The target is a resolvase/invertase-type recombinase catalytic domain-containing protein from Oscillospiraceae: MRAWLYCRVTNGWDADSRDHLALQKAELERFCAEQGLTVAGATMVTGSGKKELQELVRSGVDQDAYDVLVGVSATRFGGDILSLLQMGKALAEQGKGLCMVRENISTHPDIVLQSVSEPSESQEMRGLSL

The starting binder is an antibody Fv: VH: EVQLQQSGAELVRPGASVKLSCTASGFTGYFAKMHWVKQRPEQGLEWIGRIVPSSGVARYAPKFQDKATITADTSSNTAYLQLSSLTSEDTAVYYCTRQQNKARVEYIYWGQGTTLTVSS VL: DIQMTQTTSSLSASLGDRVTISCRASQDINNNLNWYQQKPDGTVKLLIYYASNLDSGVPSRFSGSGSGTDYSLTISNLEQEDIATYFCQQNASFLWTFGGGTKLEIK

This is the structural model for those sequences.
């Protein structure tokens, strides 16, 4: 499965250090290694990323450049829920996935997300009146 | 064990239509793609098109846009290739392939091929 | 359309030899290249995907290399079962295209 990494910051000179392009890319590369995905390429964007993302969706559909598009979070893809759903649908019609690593969301059922063991630990902690 | 089982050889007359089948068994996962490939000795391998069975969306090579129709039946795990207005140029072996998007596994499997002979 | 060219249509070699089959794309395909083996009985099998990844169960004497427009399949220590036609194929586009094939014969 070929993965294309999408990394975006709003402002290159004011970007949060946790969300720097290099840190996003490194997080996505670790995810791909854990999943056994081949990294086919990366798109690194400063700004809105609207044009670059439209082109990347087009290249996935028309050029078959990747099998799954991967970002660290939904907000990296612009944060607009309607546009995100439309993008996911367009990719899925062509048998391609969209994955947001931090939210544990994938439109590709064969990508293994975090295990249920984390919810069990979270439930136990939440059950305590802290 | 995974298998792609294609329908048997066909002998048909010019101007007729034919529907070839390809049944998948033993595969797991989603977002598979089923492709059809034509082979003639002098023409090599030609990609006809593919379908995404989960969405029913098919795409075709321009040469086959008016010749071929690809469909799938998810309940029977079967993809179909329908060829219309048959001519001697359609005499070939037709392969189905299953493209699987799983990590760390074989991701393209080929059926055994179906021989189509168009004879007057 | 992306054209795939295998300039050698036929290759004759001896058991134990090392052979290299070349494939050229008409444009950069970014390693989106597969190699297939077609046996004389018509059976087709994937050997190499994404230019250099060996498919499961394929002998380690097969290897793939290259980048951009130029790619190669290498078979070391040639065996009798390697009698086949070898095809390269690009999947950088939804429109798959294949090289013309290289028929490998054992002397």
């Amino acid at each position: 499965m070929r993965a294309w990494l999408y990394c975006r910051v709003t402002n290159g000179w004011d970007a949060d250090s946790r969300d720097h392009l290099a840190l996003q890319k490194a997080e996505l590369e670790r995810f791909c290694a854990e999943q056994g995905l081949t990294v086919a390429g990366a798109t690194m964007v400063t700004g809105s990323g609207k044009k670059e993302l439209q082109e990347l969706v087009r290249s996935g559909v028309d050029q078959d450049a990747y099998d799954v598009l991967v970002g660290v979070s939904a907000t990296r893809f612009g944060g607009d829920i309607l546009s995100l759903l439309q993008m996911g649908k367009a990719l899925a019609e062509q048998g391609k996935g969209l994955c947001m690593v931090r939210e544990n969301i994938s439109t590709h059922p064969d990508i293994v997300l975090q295990s249920v063991s984390e919810p069990s630990e979270s439930q136990e902690m939440r059950g305590l009146s802290l | 064990e995974v298998q792609l089982q294609q329908s048997g050889a066909e002998l048909v007359r010019p101007g007729a239509s034919v529907k070839l089948s390809c049944t998948a068994s033993g595969f797991t996962g989603y977002f598979a793609k089923m492709h059809w490939v034509k082979q003639r000795p002098e023409q090599g391998l030609e990609w006809i098109g593919r379908i995404v069975p989960s969405s029913g969306v098919a795409r075709y090579a321009p040469k086959f846009q008016d010749k071929a129709t690809i469909t799938a039946d998810t309940s029977s795990n079967t993809a179909y290739l329908q060829l219309s207005s048959l001519t001697s140029e359609d005499t070939a072996v037709y392969y189905c392939t299953r493209q699987q998007n799983k990590a760390r596994v074989e991701y393209i499997y080929w059926g055994q091929g179906t021989t189509l002979t168009v004879s007057s | 359309d992306i054209q795939m060219t295998q300039t050698t249509s036929s290759l004759s070699a001896s058991l134990g030899d090392r052979v290299t089959i070349s494939c050229r794309a008409s444009q950069d395909i970014n390693n989106n290249l597969n190699w297939y083996q077609q046996k004389p009985d018509g059976t087709v099998k994937l050997l190499i995907y994404y230019a250099s990844n060996l498919d499961s169960g394929v002998p380690s004497r097969f290897s793939g290399s290259g980048s951009g427009t130029d790619y190669s399949l290498t078979i070391s220590n040639l065996e009798q079962e390697d009698i086949a036609t070898y095809f390269c194929q690009q999947n950088a586009s939804f429109l798959w295209t294949f090289g013309g094939g290289t028929k490998l014969e054992i002397k």

Numbering is sequential along each chain. Antibody residues are marked heavy or light, and residues with no chain name belong to the target. Every structure and outcome here is computed rather than measured, so real binding may differ.

The site spans several loops and helix ends. Heavy CDR1 and CDR2 cover A92 to K96, reaching H108 and P109 on one side and D62 on the other. Heavy CDR3 lies against M1, G36, D67 and D110, while the light chain meets R2, T38 and A40. This design is our first baseline.

The first variant changes heavy Y to I at position 30, heavy A to P at position 103 and light N to D at position 91. It is predicted to bind more tightly and becomes the baseline. Heavy P103 rests against M1 and L37, which alanine only grazed, and its ring may also stiffen the loop. Heavy I30 stays on P109 and adds a backbone hydrogen bond to D110, while light D91 keeps the backbone bond to R2. Elsewhere, heavy K33 gains a salt bridge with D64. No single change can take the credit.

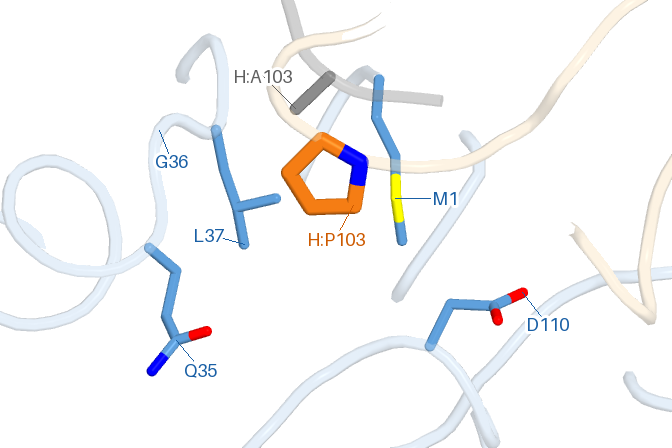
Heavy A to P at position 103, with the old side chain gray, the new one orange, and target residues including M1, L37 and D110 blue. Throughout, dashed lines are the polar contacts of just the one model drawn; the description keeps to bonds found in a majority of the models.

Next come heavy F to V at position 31, heavy V to H at position 52 and light Y to W at position 49. Predicted binding is far weaker, and no reliable complex emerges. In the baseline, heavy F31 lies across A92, G95, K96, H108 and P109. Valine probably cannot cover that surface, although the larger side chains introduced beside Q94 and T38 could also matter.

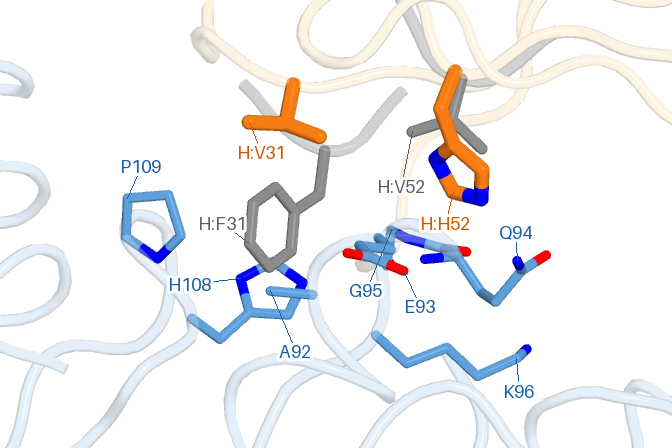
Heavy F to V at position 31 and V to H at position 52, overlaid on the baseline pose near A92 to K96.

Combining heavy Q to Y at position 99, light N to Q at position 32 and light A to K at position 92 is predicted to be very harmful. The antibody can no longer be placed with confidence. Of the original residues, only light N32 makes a firm contact, a hydrogen bond to R2 that a longer amide might fail to reproduce.

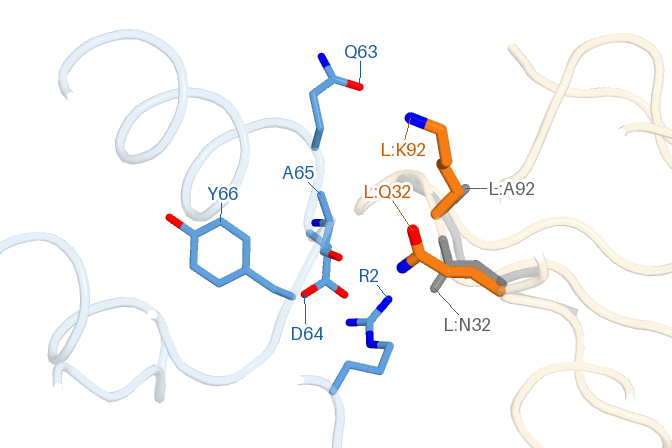
Light N to Q at position 32 and A to K at position 92, overlaid on the baseline pose near R2, Q63 and D64.

With heavy N to K at position 101 and light Y to F at position 50, the antibody is predicted to bind much more weakly. Its position is uncertain, so we have only the old contacts to go on: heavy N101 bonds through its backbone to H108, and light Y50 bonds to the backbone of A40. Phenylalanine lacks the hydroxyl for that bond, and lysine may fit poorly near R2.

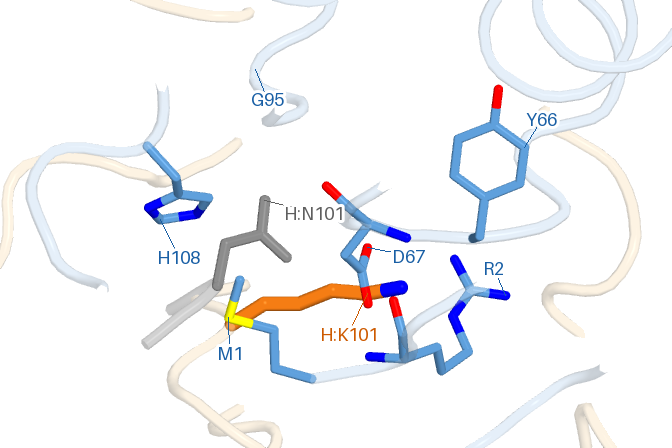
Heavy N to K at position 101, overlaid on the baseline pose near R2, D67 and H108.

Heavy K to E at position 33 is paired with light S to Q at position 93. The prediction is for much weaker binding, with no settled pose. Heavy K33 forms a salt bridge with D64 in the baseline, so reversing its charge plausibly turns attraction into repulsion. Light S93 bonds to Q63 backbone to backbone, which makes the glutamine's effect harder to judge.

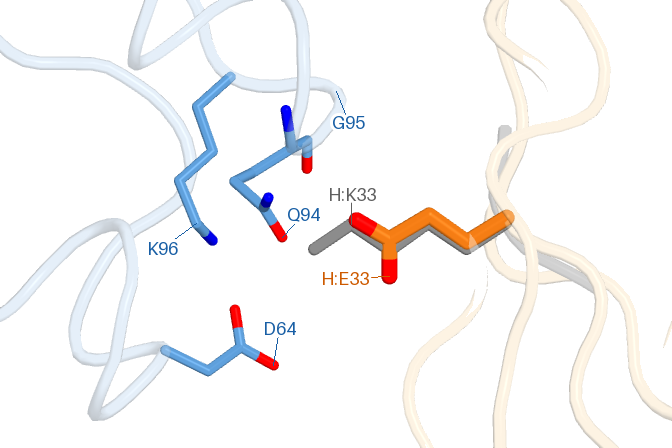
Heavy K to E at position 33, overlaid on the baseline pose near D64 and K96.

A single change, light D to S at position 91, is predicted to be helpful and is carried forward. The backbone bond to R2 persists, and the differences appear in the heavy chain. Heavy Q100, N101 and K102 gain hydrogen bonds to D110, D67 and M1 respectively, while the bonds from heavy I30 to D110 and heavy N101 to H108 disappear, as does the heavy K33 salt bridge. A small neutral residue may sit more easily near the acidic D64.

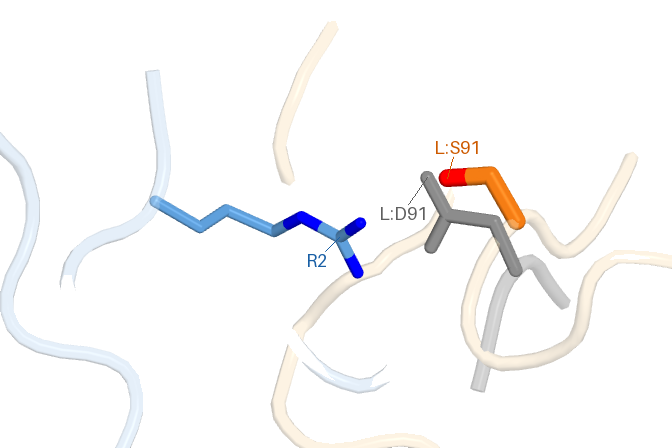
Light D to S at position 91, beside target R2.

Changing heavy V to L at position 52 and light Y to F at position 50 is predicted to be harmless but brings no gain, so the baseline stays. Heavy L52 reaches G95 as well as Q94, while light F50 keeps T38 and lets go of R2. The tyrosine hydroxyl looks dispensable here. That casts some suspicion on the lysine it was paired with earlier, though the baseline has since changed.

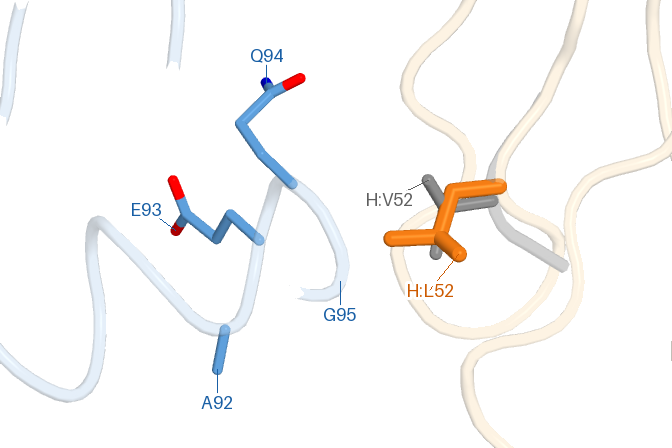
Heavy V to L at position 52, beside target Q94 and G95.

Another variant carries heavy F to P at position 31, heavy R to L at position 50 and light A to H at position 92. It is predicted to bind far more weakly and has no dependable pose. Proline removes the broad aromatic contact and constrains the loop, while leucine cannot replace the hydrogen bond from heavy R50 to Q94. Either could contribute, as could the histidine.

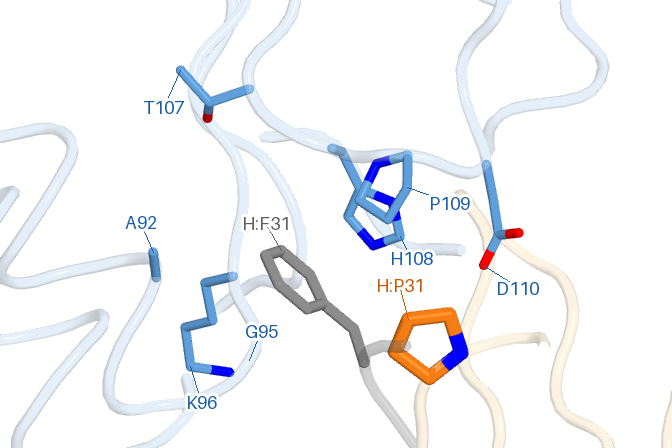
Heavy F to P at position 31, overlaid on the baseline pose near A92, G95, H108 and P109.

On its own, light N to S at position 32 is predicted to be very harmful. Light N32 both lies against R2 and hydrogen bonds to it, and with serine no convincing complex forms. Serine is polar too, but it is probably too short to stand in for the amide.

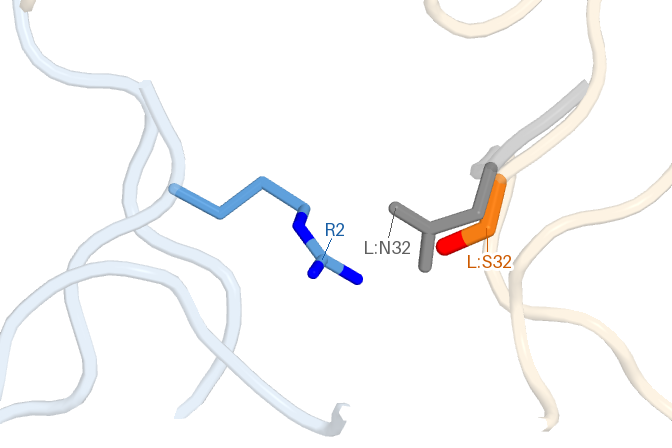
Light N to S at position 32, overlaid on the baseline pose beside R2.

Heavy P to G at position 103 comes with light Y to K at position 50 and light S to I at position 93. Much weaker binding is predicted, and the pose is unresolved. Glycine gives up the proline's contacts with M1, L37 and D110 and likely loosens the loop. Lysine, meanwhile, replaces a ring lying on R2 and T38 with a charge that R2 may repel.

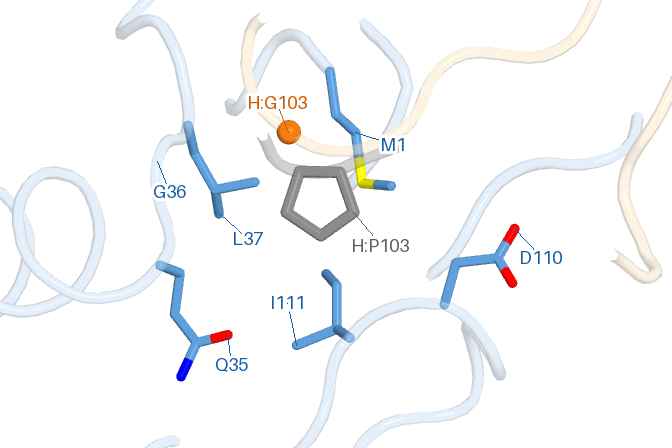
Heavy P to G at position 103, near target M1, L37 and D110.

Together, heavy Q to E at position 100, heavy R to Y at position 104 and light A to R at position 92 are predicted to be strongly harmful. The new contacts cannot be read reliably. In the baseline, heavy Q100 hydrogen bonds to D110, so glutamate would bring two acids together. Heavy R104 bonds to the backbone of E34 and lies along Q35 and G36, an arrangement tyrosine may not match.

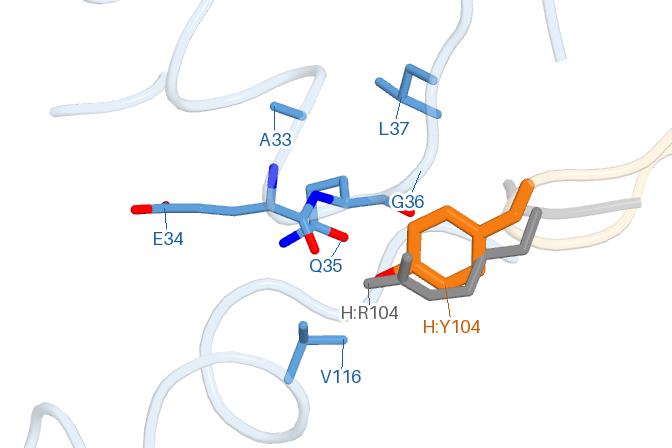
Heavy R to Y at position 104, overlaid on the baseline pose near A33 to L37 and V116.

The variant with heavy V to S at position 52 and light N to L at position 32 is predicted to bind much more weakly. Here there is a pose to inspect. Light L32 still touches R2 but cannot hydrogen bond through its side chain, and heavy S52 hardly reaches Q94. Heavy R50 trades Q94 for a salt bridge with D64, and heavy Q100 loses its bond to D110. Contact alone may be insufficient at light 32, though the two changes cannot be separated.

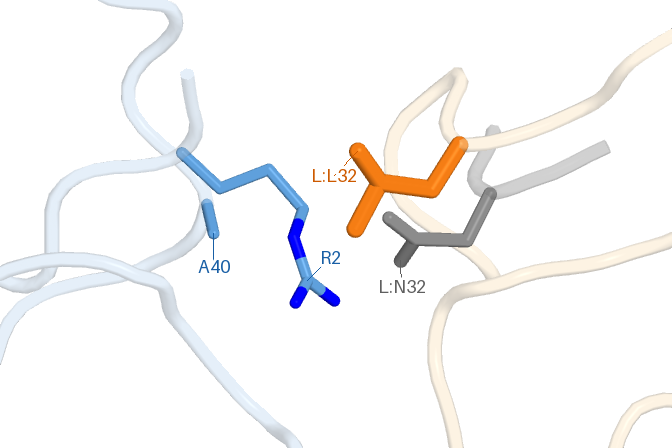
Light N to L at position 32, beside target R2 and A40.

Next are heavy R to G at position 104, light N to D at position 32 and light S to D at position 91. The set is predicted to be very harmful, leaving no trustworthy pose. Glycine removes the side chain that reaches E34. The two aspartates might seem natural partners for R2, but the acidic D64 is also nearby and could oppose them.

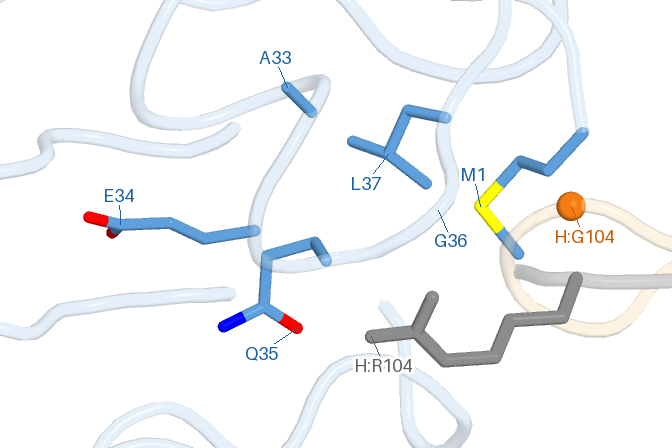
Heavy R to G at position 104, overlaid on the baseline pose near E34, Q35 and G36.

Heavy R to Y at position 104 is now tried alone, and predicted binding is far weaker. This change is enough by itself to leave the complex ill defined. E34 sits at the end of a helix, where exposed backbone carbonyls probably suit a long, positive hydrogen bond donor better than a rigid ring.

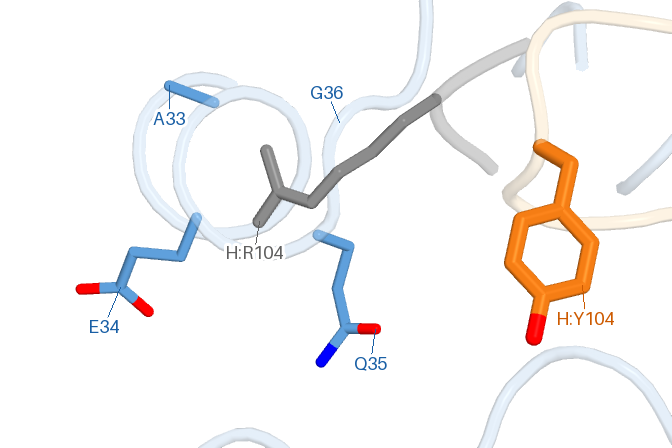
Heavy R to Y at position 104, overlaid on the baseline pose near A33 to G36.

With heavy V to A at position 57 and light F to L at position 94, the antibody is predicted to bind more tightly, and both changes enter the baseline. Light F94 only skimmed D62 to D64, whereas light L94 rests on D64 and makes a backbone-to-backbone hydrogen bond with Q63. The smaller side chain may let the loops approach each other. Heavy 57 stays at the fringe of E93 and Q94, so the contacts do not reveal its share.

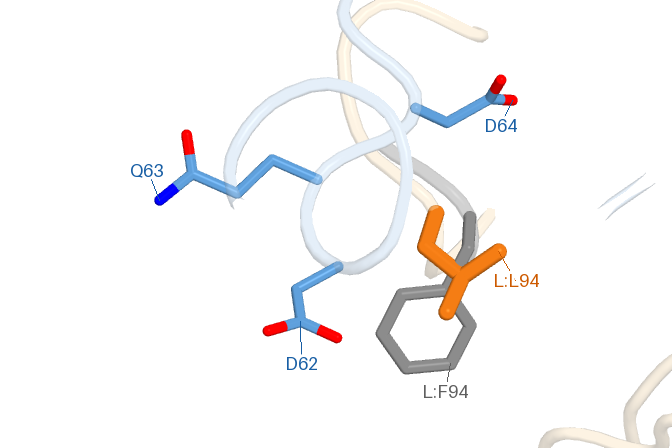
Light F to L at position 94, beside target D62, Q63 and D64.

Heavy F to Y at position 31, heavy N to R at position 101 and light S to I at position 93 follow. They are predicted to be helpful, and all are kept. Where heavy N101 hydrogen bonded to D67, heavy R101 forms salt bridges with both D64 and D67, which may outweigh its closeness to the positive R2. Lysine here belonged to a much weaker prediction, so arginine's reach and forked tip may matter beyond charge. Heavy Y31 keeps the phenylalanine's contacts and light I93 remains peripheral, making the arginine a plausible but unproven source of the gain.

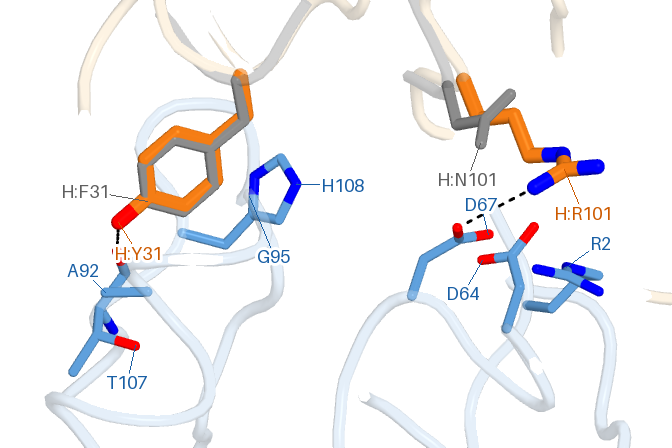
Heavy F to Y at position 31 and N to R at position 101, with target R2, D64, D67, G95 and H108.

Changing heavy Y to N at position 107, light S to D at position 91 and light A to R at position 92 leaves predicted binding about the same, and the baseline stands. Light D91 forms a salt bridge with R2 but sits close to D64, and light R92 bonds backbone to backbone with D64 and A65. Heavy 107 makes no lasting contact either way. Light N32 regains a bond to R2, while light L94 loses its bond to Q63 and heavy K102 leaves D110, so gains and losses may cancel.

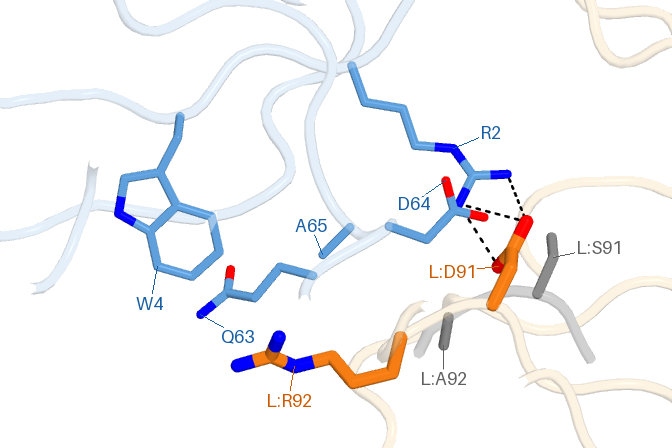
Light A to R at position 92 and S to D at position 91, near target R2, D64 and A65.

The best design carries heavy I30, Y31, A57, R101 and P103 with light S91, I93 and L94. Its interface is confidently modelled, and it is predicted to bind far more tightly than the start: VH: EVQLQQSGAELVRPGASVKLSCTASGFTGIYAKMHWVKQRPEQGLEWIGRIVPSSGAARYAPKFQDKATITADTSSNTAYLQLSSLTSEDTAVYYCTRQQRKPRVEYIYWGQGTTLTVSS VL: DIQMTQTTSSLSASLGDRVTISCRASQDINNNLNWYQQKPDGTVKLLIYYASNLDSGVPSRFSGSGSGTDYSLTISNLEQEDIATYFCQQSAILLWTFGGGTKLEIK

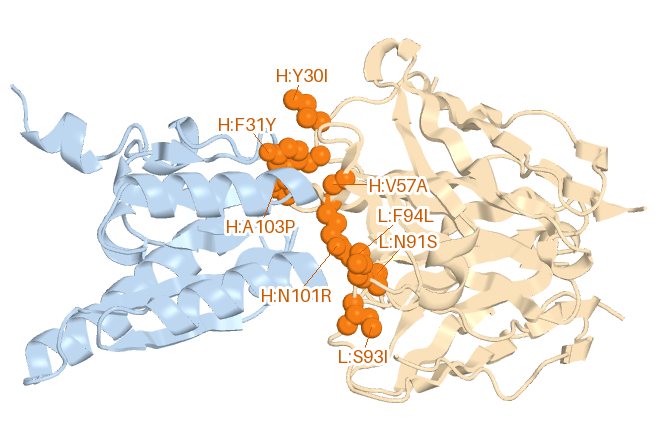
The whole final complex, with the target pale blue, the antibody pale orange and side chains that differ from the start as orange spheres.

The predictions favor an interface carried largely by the heavy chain. They point to an aromatic ring at heavy 31 across G95, H108 and P109, proline at heavy 103 against M1 and L37, and arginine at heavy 101 between D64 and D67, though all of these come from combined changes. Arginine at heavy 104, reaching the E34 backbone, has support from a single change. Around them, heavy K33, R50, R59 and Q100 offer positive or neutral hydrogen bond donors to a surface rich in acids and carbonyls.

On the light chain, the predictions favor serine over aspartate at 91, leucine at 94 beside Q63 and D64, and an aromatic ring at 50 on T38. They also favor asparagine at light 32: although its bond to R2 is absent from the final model, every variant replacing it is predicted to bind much more weakly. The changes they warn against are replacing light N32 or heavy R104 and, less certainly, removing the rings at heavy 31 and 103 or placing acids at heavy 33 and 100, near the target's own D64 and D110.